Designing a minibinder against a Rhizobium PepSY protein

The target is Propeptide PepSY and peptidase M4 from Rhizobium, possibly a single domain of it: MMIAGSTLTLLLMVAAHSPASADADNRPRHEQDMERQRIRDDVERGVTKSLATLRQIVLARVAGQIVSTKPDREDDRLIYEFRILRDDNRMIEVEVDAASGDILEIENE

The starting design is a minibinder of 83 residues: DKLDDKQFEIEELQDEIQRAIDQSKSPEVQKVLISLYIMLSALQKFVKKKKEEGDNDEDKIKAIQKIIDKIFEEFEKVKKAAQ

Folding the sequences together gives this model.
Amino acid sequence: MMIAGSTLTLLLMVAAHSPASADADNRPRHEQDMERQRIRDDVERGVTKSLATLRQIVLARVAGQIVSTKPDREDDRLIYEFRILRDDNRMIEVEVDAASGDILEIENE
Amino acid sequence: DKLDDKQFEIEELQDEIQRAIDQSKSPEVQKVLISLYIMLSALQKFVKKKKEEGDNDEDKIKAIQKIIDKIFEEFEKVKKAAQ
């Protein structure tokens, strides 16, 4: 599988065109980093589905372009909120249970 | 914070790709996956810099999202082709 489209080349050039900064200044890590590590560990253990899998589930139900992905922990349950821009410019919000892949809510914005 | 959302997506995609690299028995598949990982690393540096600068330019955020989406698409194609 060879991916050599000009779109991919252009995107790489944009990312690589950033000033060659030796600025490796990382802001202090905090609770957000711990939650993200927990999410990765749970995917590896099979407790929750991966983000790629959850995107496929959502896009199969609501066609469009995902413009926002936000993990949210409610009562120890991980939920993803996806915001999807449809071809008709409507914004749809979809909430998905990360463990089951069940779509919990679909809401027009 | 919109840039925080992009960092999260990049980190999660990098983790999935790394696991796919580790599990692949095909050098050809590994080379493609490594290329995707490298692109994400460059994008993450760009996002971190914009976050540190407080630059929330909507056009840049849209461009970042398009790159993320494209890499998700290519990763799915690689996974299907590896079967």

The site on the target combines helix and strand. Its helices supply the positively charged R36, R40 and R55, along with the nonpolar I39, L51 and A52, while its strands supply Y80 and the stretch from Q65 to P71. The binder meets this surface with helix 1 and helix 3.

All structures and binding effects here are computed predictions, not laboratory measurements. Each step makes one change to the binder and is compared with the baseline, the best design up to that point.

Step 1 makes D1S, and predicted affinity is essentially unchanged. Neither aspartate nor serine holds a steady contact from this loop position at the start of the chain. Elsewhere, binder Q65 gains contact with target I66, while binder E11 and E12 lose their salt bridges to target R40. The starting design remains the baseline.

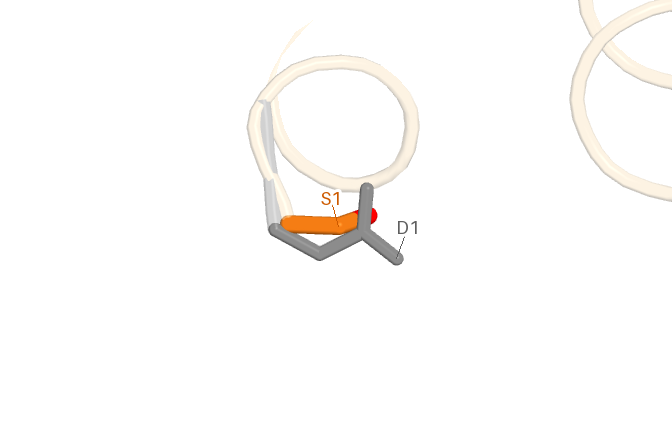
D1S, with the old side chain gray and the new one orange; target residues, blue in the close-ups, are too distant to be drawn here. Dashes in these pictures mark polar contacts in a single prediction; the text goes by what most predictions agree on, which may be fewer bonds.

Step 2, R19I, scores below the baseline. The arginine on helix 1 only grazes target R40, V43 and E44, yet with isoleucine the binder cannot be placed reliably. A long, positive side chain may suit the neighborhood of the target's acidic E44 better than a short, branched, nonpolar one.

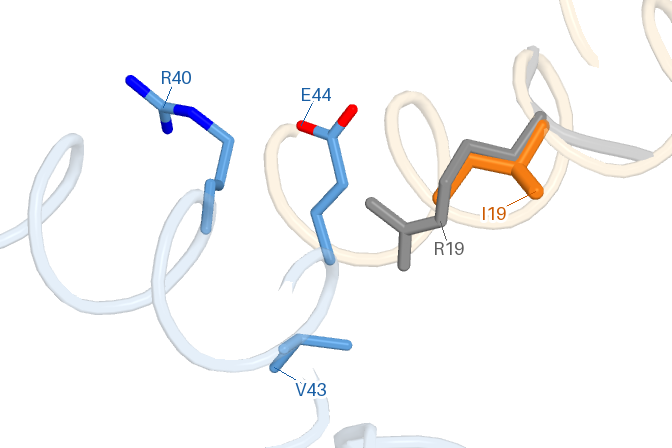
R19I, laid onto the earlier pose beside target R40, V43 and E44.

In step 3, R19Y, predicted binding is weaker. The model again cannot settle on a placement, so there are no new contacts to interpret. Tyrosine, like isoleucine, lacks the charge and flexibility of arginine, which may be what matters here. The binder keeps R19.

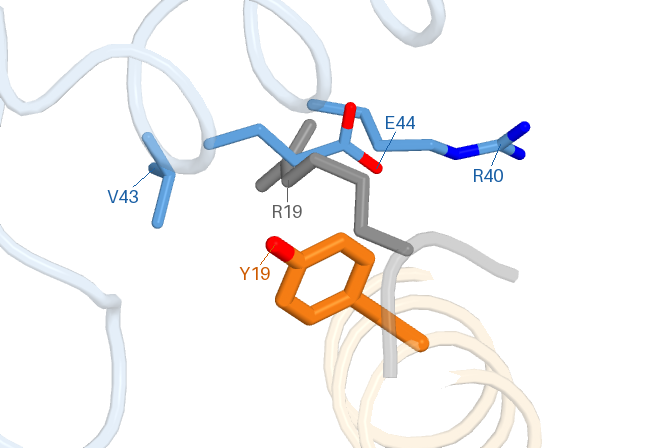
R19Y with target R40, V43 and E44.

Step 4 makes D5L, and predicted affinity increases greatly. Both side chains lie against target K70 from helix 1, and the only difference elsewhere is that binder E12 loses its salt bridge to target R40. Lysine carries its charge at the end of a long hydrocarbon stem, and leucine plausibly covers that stem better than aspartate, which is costly to remove from water. L5 joins the baseline.

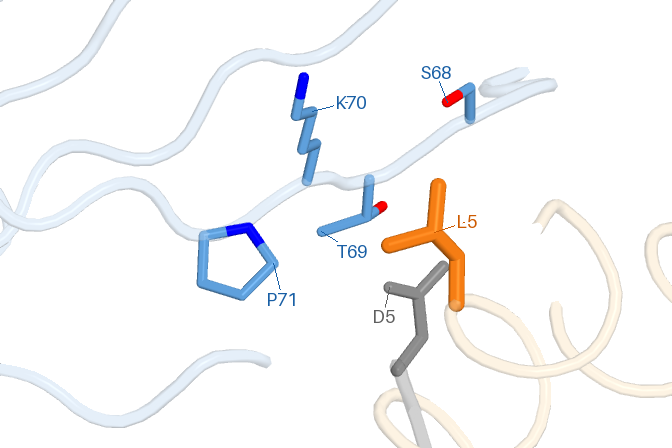
D5L beside target S68, T69, K70 and P71.

Step 5, F8V, is predicted to be severely damaging. The phenylalanine on helix 1 nestles among target R36, I39, P71 and Y80, touching both helix and strand. With valine, no dependable binding arrangement emerges. The small side chain probably cannot fill the space that the ring occupies, and F8 stays.

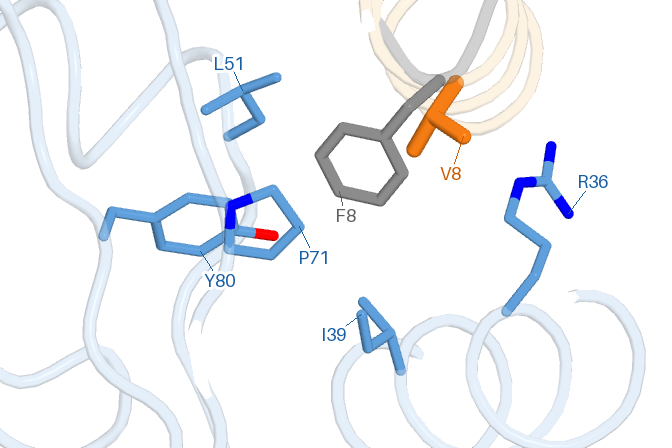
F8V, laid onto the earlier pose among target R36, I39, L51, P71 and Y80.

With D69E in step 6, predicted affinity decreases sharply. This helix 3 position forms a salt bridge with target R55 before and after, but the binder shifts. Its F8 loses contact with target R36, and its E16 loses both contact with target S50 and a hydrogen bond to the backbone of target L51. Accommodating one extra methylene group may push helix 1 out of place.

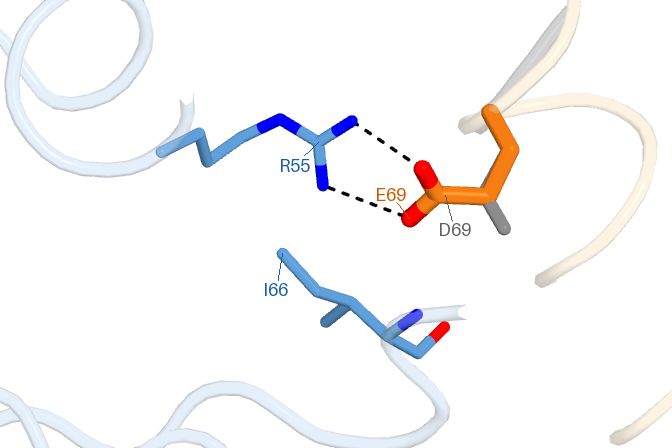
D69E with target R55 and I66, the old binder laid onto the new pose.

Step 7, D69Y, scores far below the baseline. Tyrosine cannot reproduce the salt bridge to target R55, and the position of the binder becomes uncertain. Together with the glutamate result, this suggests limited room for a larger side chain.

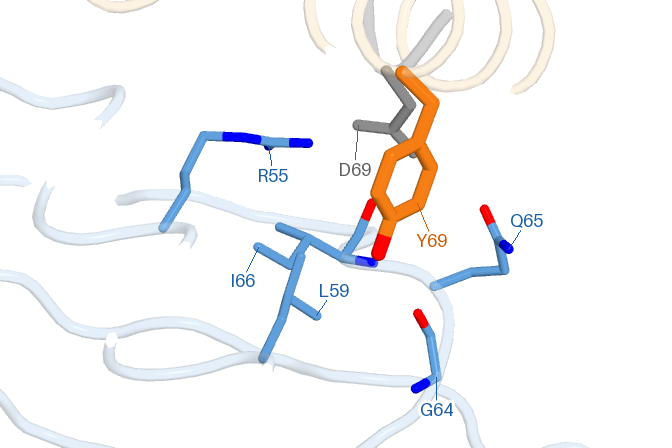
D69Y, laid onto the earlier pose near target R55, L59, G64, Q65 and I66.

Step 8 makes Q65M in the binder, and predicted binding is much weaker. From helix 3, glutamine rests against target I66 and V67, whereas methionine retains only V67. Binder E9 gains contact with target L51, but binder E16 loses its hydrogen bond to that residue's backbone and its contact with target A52. A polar amide may sit better along this strand, so added hydrophobicity is no guarantee of a gain.

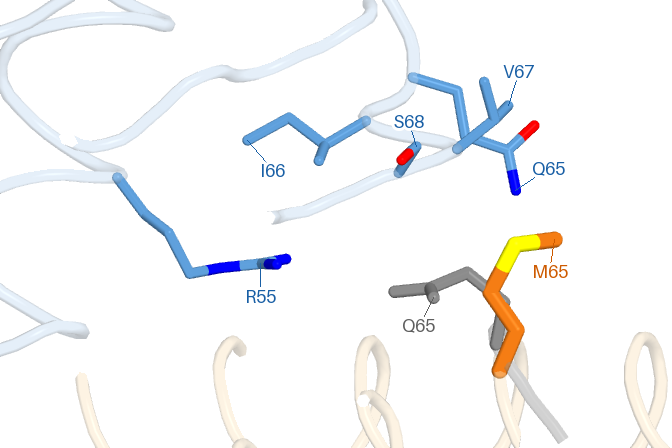
Binder change Q65M with target R55, Q65, I66, V67 and S68.

In step 9, E11R is predicted to be highly damaging. The glutamate on helix 1 lies against target R36 and forms a salt bridge with it. Arginine gives up that pairing and brings a positive charge close to target R40. The binder shifts, and although its E9 gains a hydrogen bond to the backbone of target T69, lost attraction and new repulsion probably dominate.

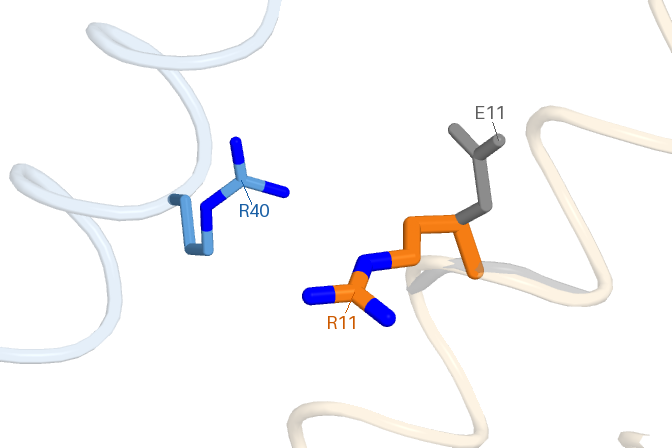
E11R near target R40, the old binder laid onto the new pose.

Step 10, D22K, scores above the baseline. Neither residue makes a lasting target contact from this part of helix 1, although binder E12 regains its salt bridge to target R40. Direct contacts at position 22 do not explain the gain, which may be an indirect electrostatic effect. K22 is carried forward.

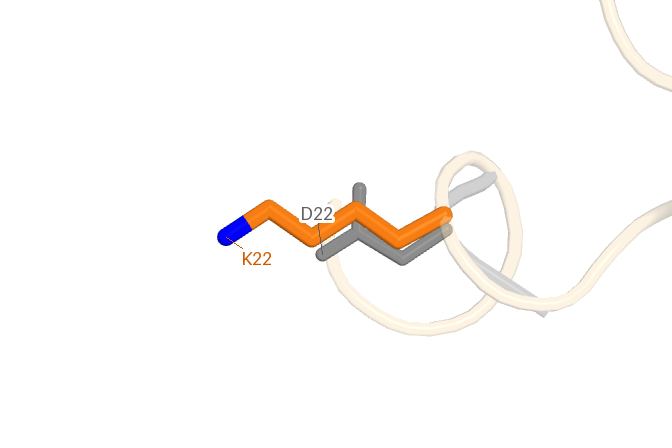
D22K, the old binder laid onto the new pose, with no target residue near enough to draw.

Step 11 makes E16Q, and predicted affinity decreases steeply. Glutamine still touches target S50 from helix 1 but lacks the hydrogen bond that glutamate makes to it. Binder E9 also loses a salt bridge to target R55, while binder R19 gains a hydrogen bond to the backbone of target R40. Because the two side chains are nearly the same size, the carboxylate, a stronger hydrogen bond acceptor, is probably what this site needs.

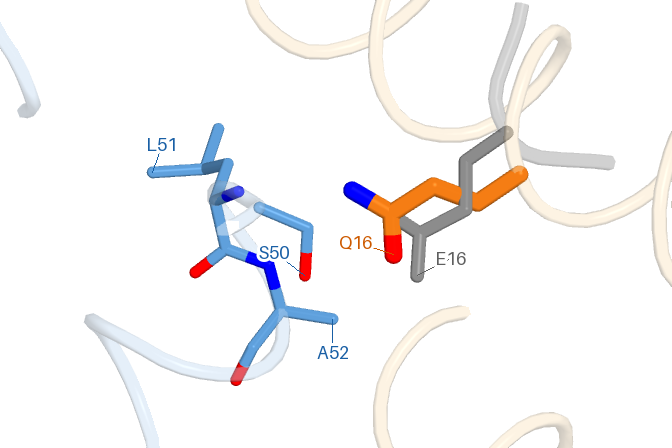
E16Q beside target S50, L51 and A52.

For E11K in step 12, predicted binding is weaker. In the current baseline, the glutamate pairs with target R36 and R40, whereas lysine places a like charge near R40. Binder D15 picks up a salt bridge to that arginine, but binder E9 and E12 lose their salt bridges and binder D4 loses a backbone hydrogen bond to target R36. Both positive replacements point to a preference for an acid here, and E11 stays.

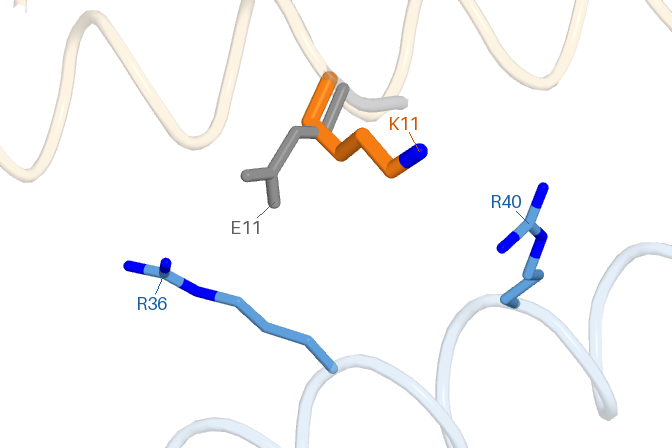
E11K with target R36 and R40.

Step 13, E76V, is predicted to be advantageous. Old and new side chains alike contact target Q56 from helix 3. Farther away, binder D4 gains a hydrogen bond to target Q32 and a salt bridge to target R36. Valine may offer a compact contact without the cost of partly burying a charge, though the distant gains could also contribute. V76 enters the baseline.

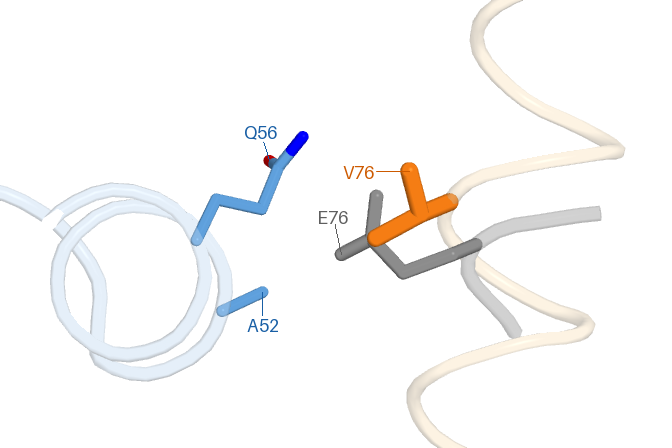
E76V beside target A52 and Q56.

Step 14, K80D, is predicted to be tolerated, scoring about level with the baseline. The lysine near the end of helix 3 only brushes target Q56, and aspartate has no persistent contact. Although the binder shifts, this position seems too peripheral for its charge to matter much. The change is not kept.

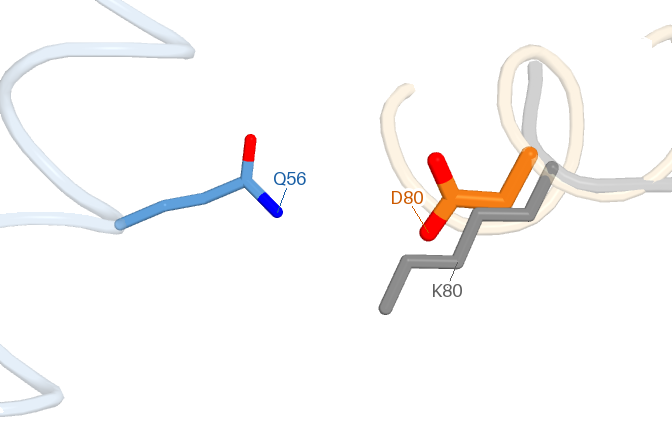
K80D near target Q56.

With D69F in step 15, predicted binding is far weaker. Aspartate makes a salt bridge to target R55 and a hydrogen bond to target Q65, and the ring trades these for packing against target L59 and Q65. The binder moves, its D4 loses the bond to target Q32, and its E16 loses contacts with target S50 and L51. As with glutamate, a larger residue here appears to disturb helix 1.

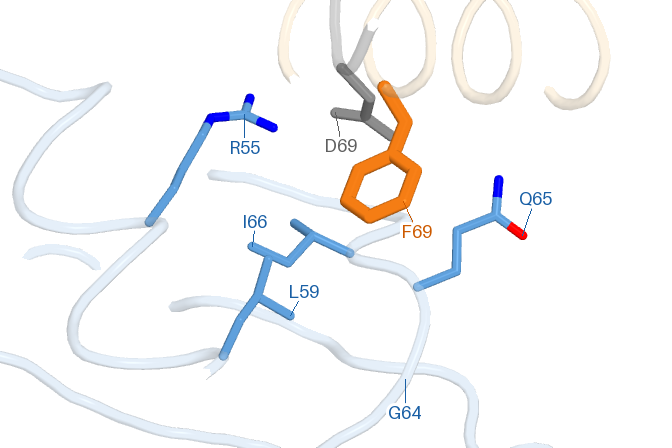
D69F with target R55, L59, G64, Q65 and I66.

Step 16, F8Y, scores far below the baseline. Tyrosine keeps the ring's contacts with target R36, I39, P71 and Y80, and adds a hydrogen bond to Y80. Binder E11 and D15 gain contacts, while binder D4 and E12 lose polar interactions. These exchanges do not clearly explain so large a drop. Read with the valine result, it suggests a pocket fitted to phenylalanine, where a hydroxyl is costly to accommodate.

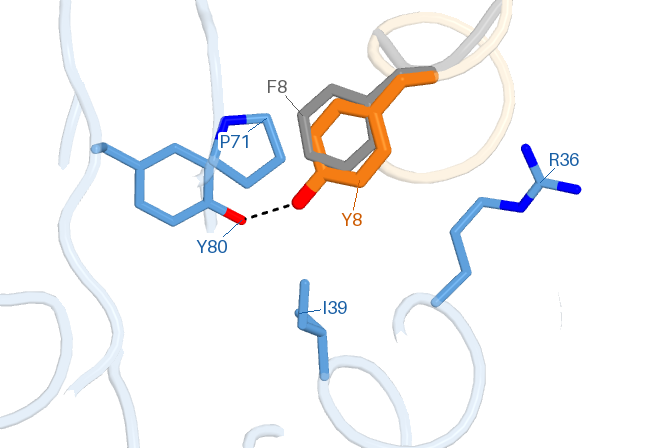
F8Y among target R36, I39, P71 and Y80, the old binder laid onto the new pose.

Step 17 makes D69N, and predicted affinity increases. The salt bridge to target R55 and the hydrogen bond to target Q65 give way to hydrogen bonds with target R55 and the backbone of target I66. As the binder shifts, its D4 loses the bond to target Q32 and the salt bridge to target R36, but its K51 no longer sits near the like charge of target R29. Unlike glutamate, tyrosine and phenylalanine, asparagine keeps the size of aspartate, and its amide can both donate and accept hydrogen bonds. That combination probably explains the gain, and N69 is kept.

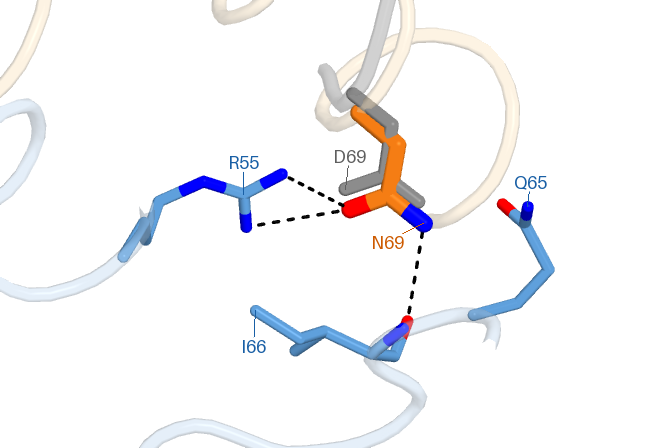
D69N with target R55, Q65 and I66.

In step 18, F72M, predicted affinity decreases. The phenylalanine on helix 3 covers target L51, A52 and R55, while methionine no longer reaches L51. A broad, rigid ring probably fits this patch better than a flexible chain, so F72 stays.

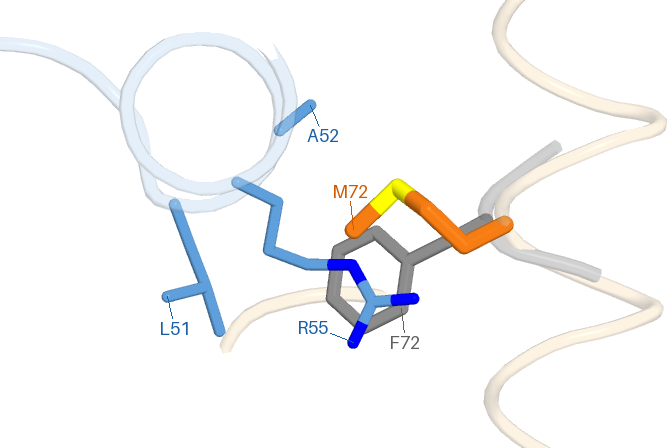
F72M beside target L51, A52 and R55.

The best design overall carries D5L, D22K, D69N and E76V. Its interface is modelled with confidence, and its predicted binding is much stronger than that of the starting design. Its sequence is: DKLDLKQFEIEELQDEIQRAIKQSKSPEVQKVLISLYIMLSALQKFVKKKKEEGDNDEDKIKAIQKIINKIFEEFVKVKKAAQ

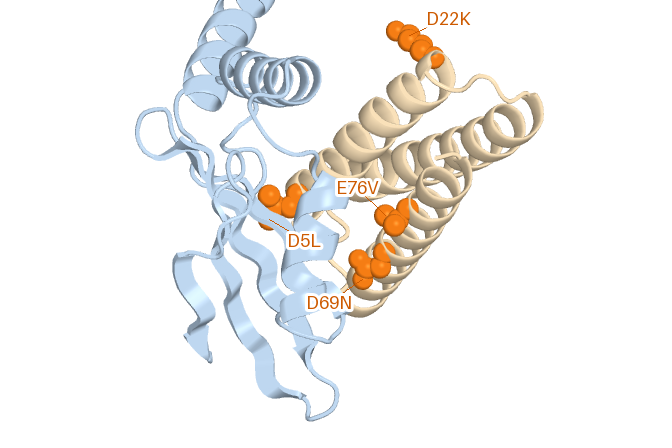
The final complex, with the target pale blue, the binder pale orange and the side chains that differ from the start as orange spheres.

The predictions favor a binder with closely fitted nonpolar contacts: F8 in the pocket formed by target R36, I39, P71 and Y80, F72 over target L51, A52 and R55, L5 against target K70, and V76 against target Q56. Around these they favor acids at binder positions 11 and 16, facing target R36 and S50 respectively, and arginine at 19, which pairs with target E44 in the final model. Along the target strand, they favor glutamine at binder position 65 and a short polar residue at 69, with asparagine the best of those tried. Lysine at binder position 22 is favored without a steady contact of its own.

On the binder, the predictions argue against positive charge at 11, neutralizing E16, enlarging the residue at 69, putting hydrophobic or aromatic side chains in place of R19, and swapping Q65 or F72 for methionine. They are especially strict at F8, where both a smaller side chain and an added hydroxyl carry a large predicted cost.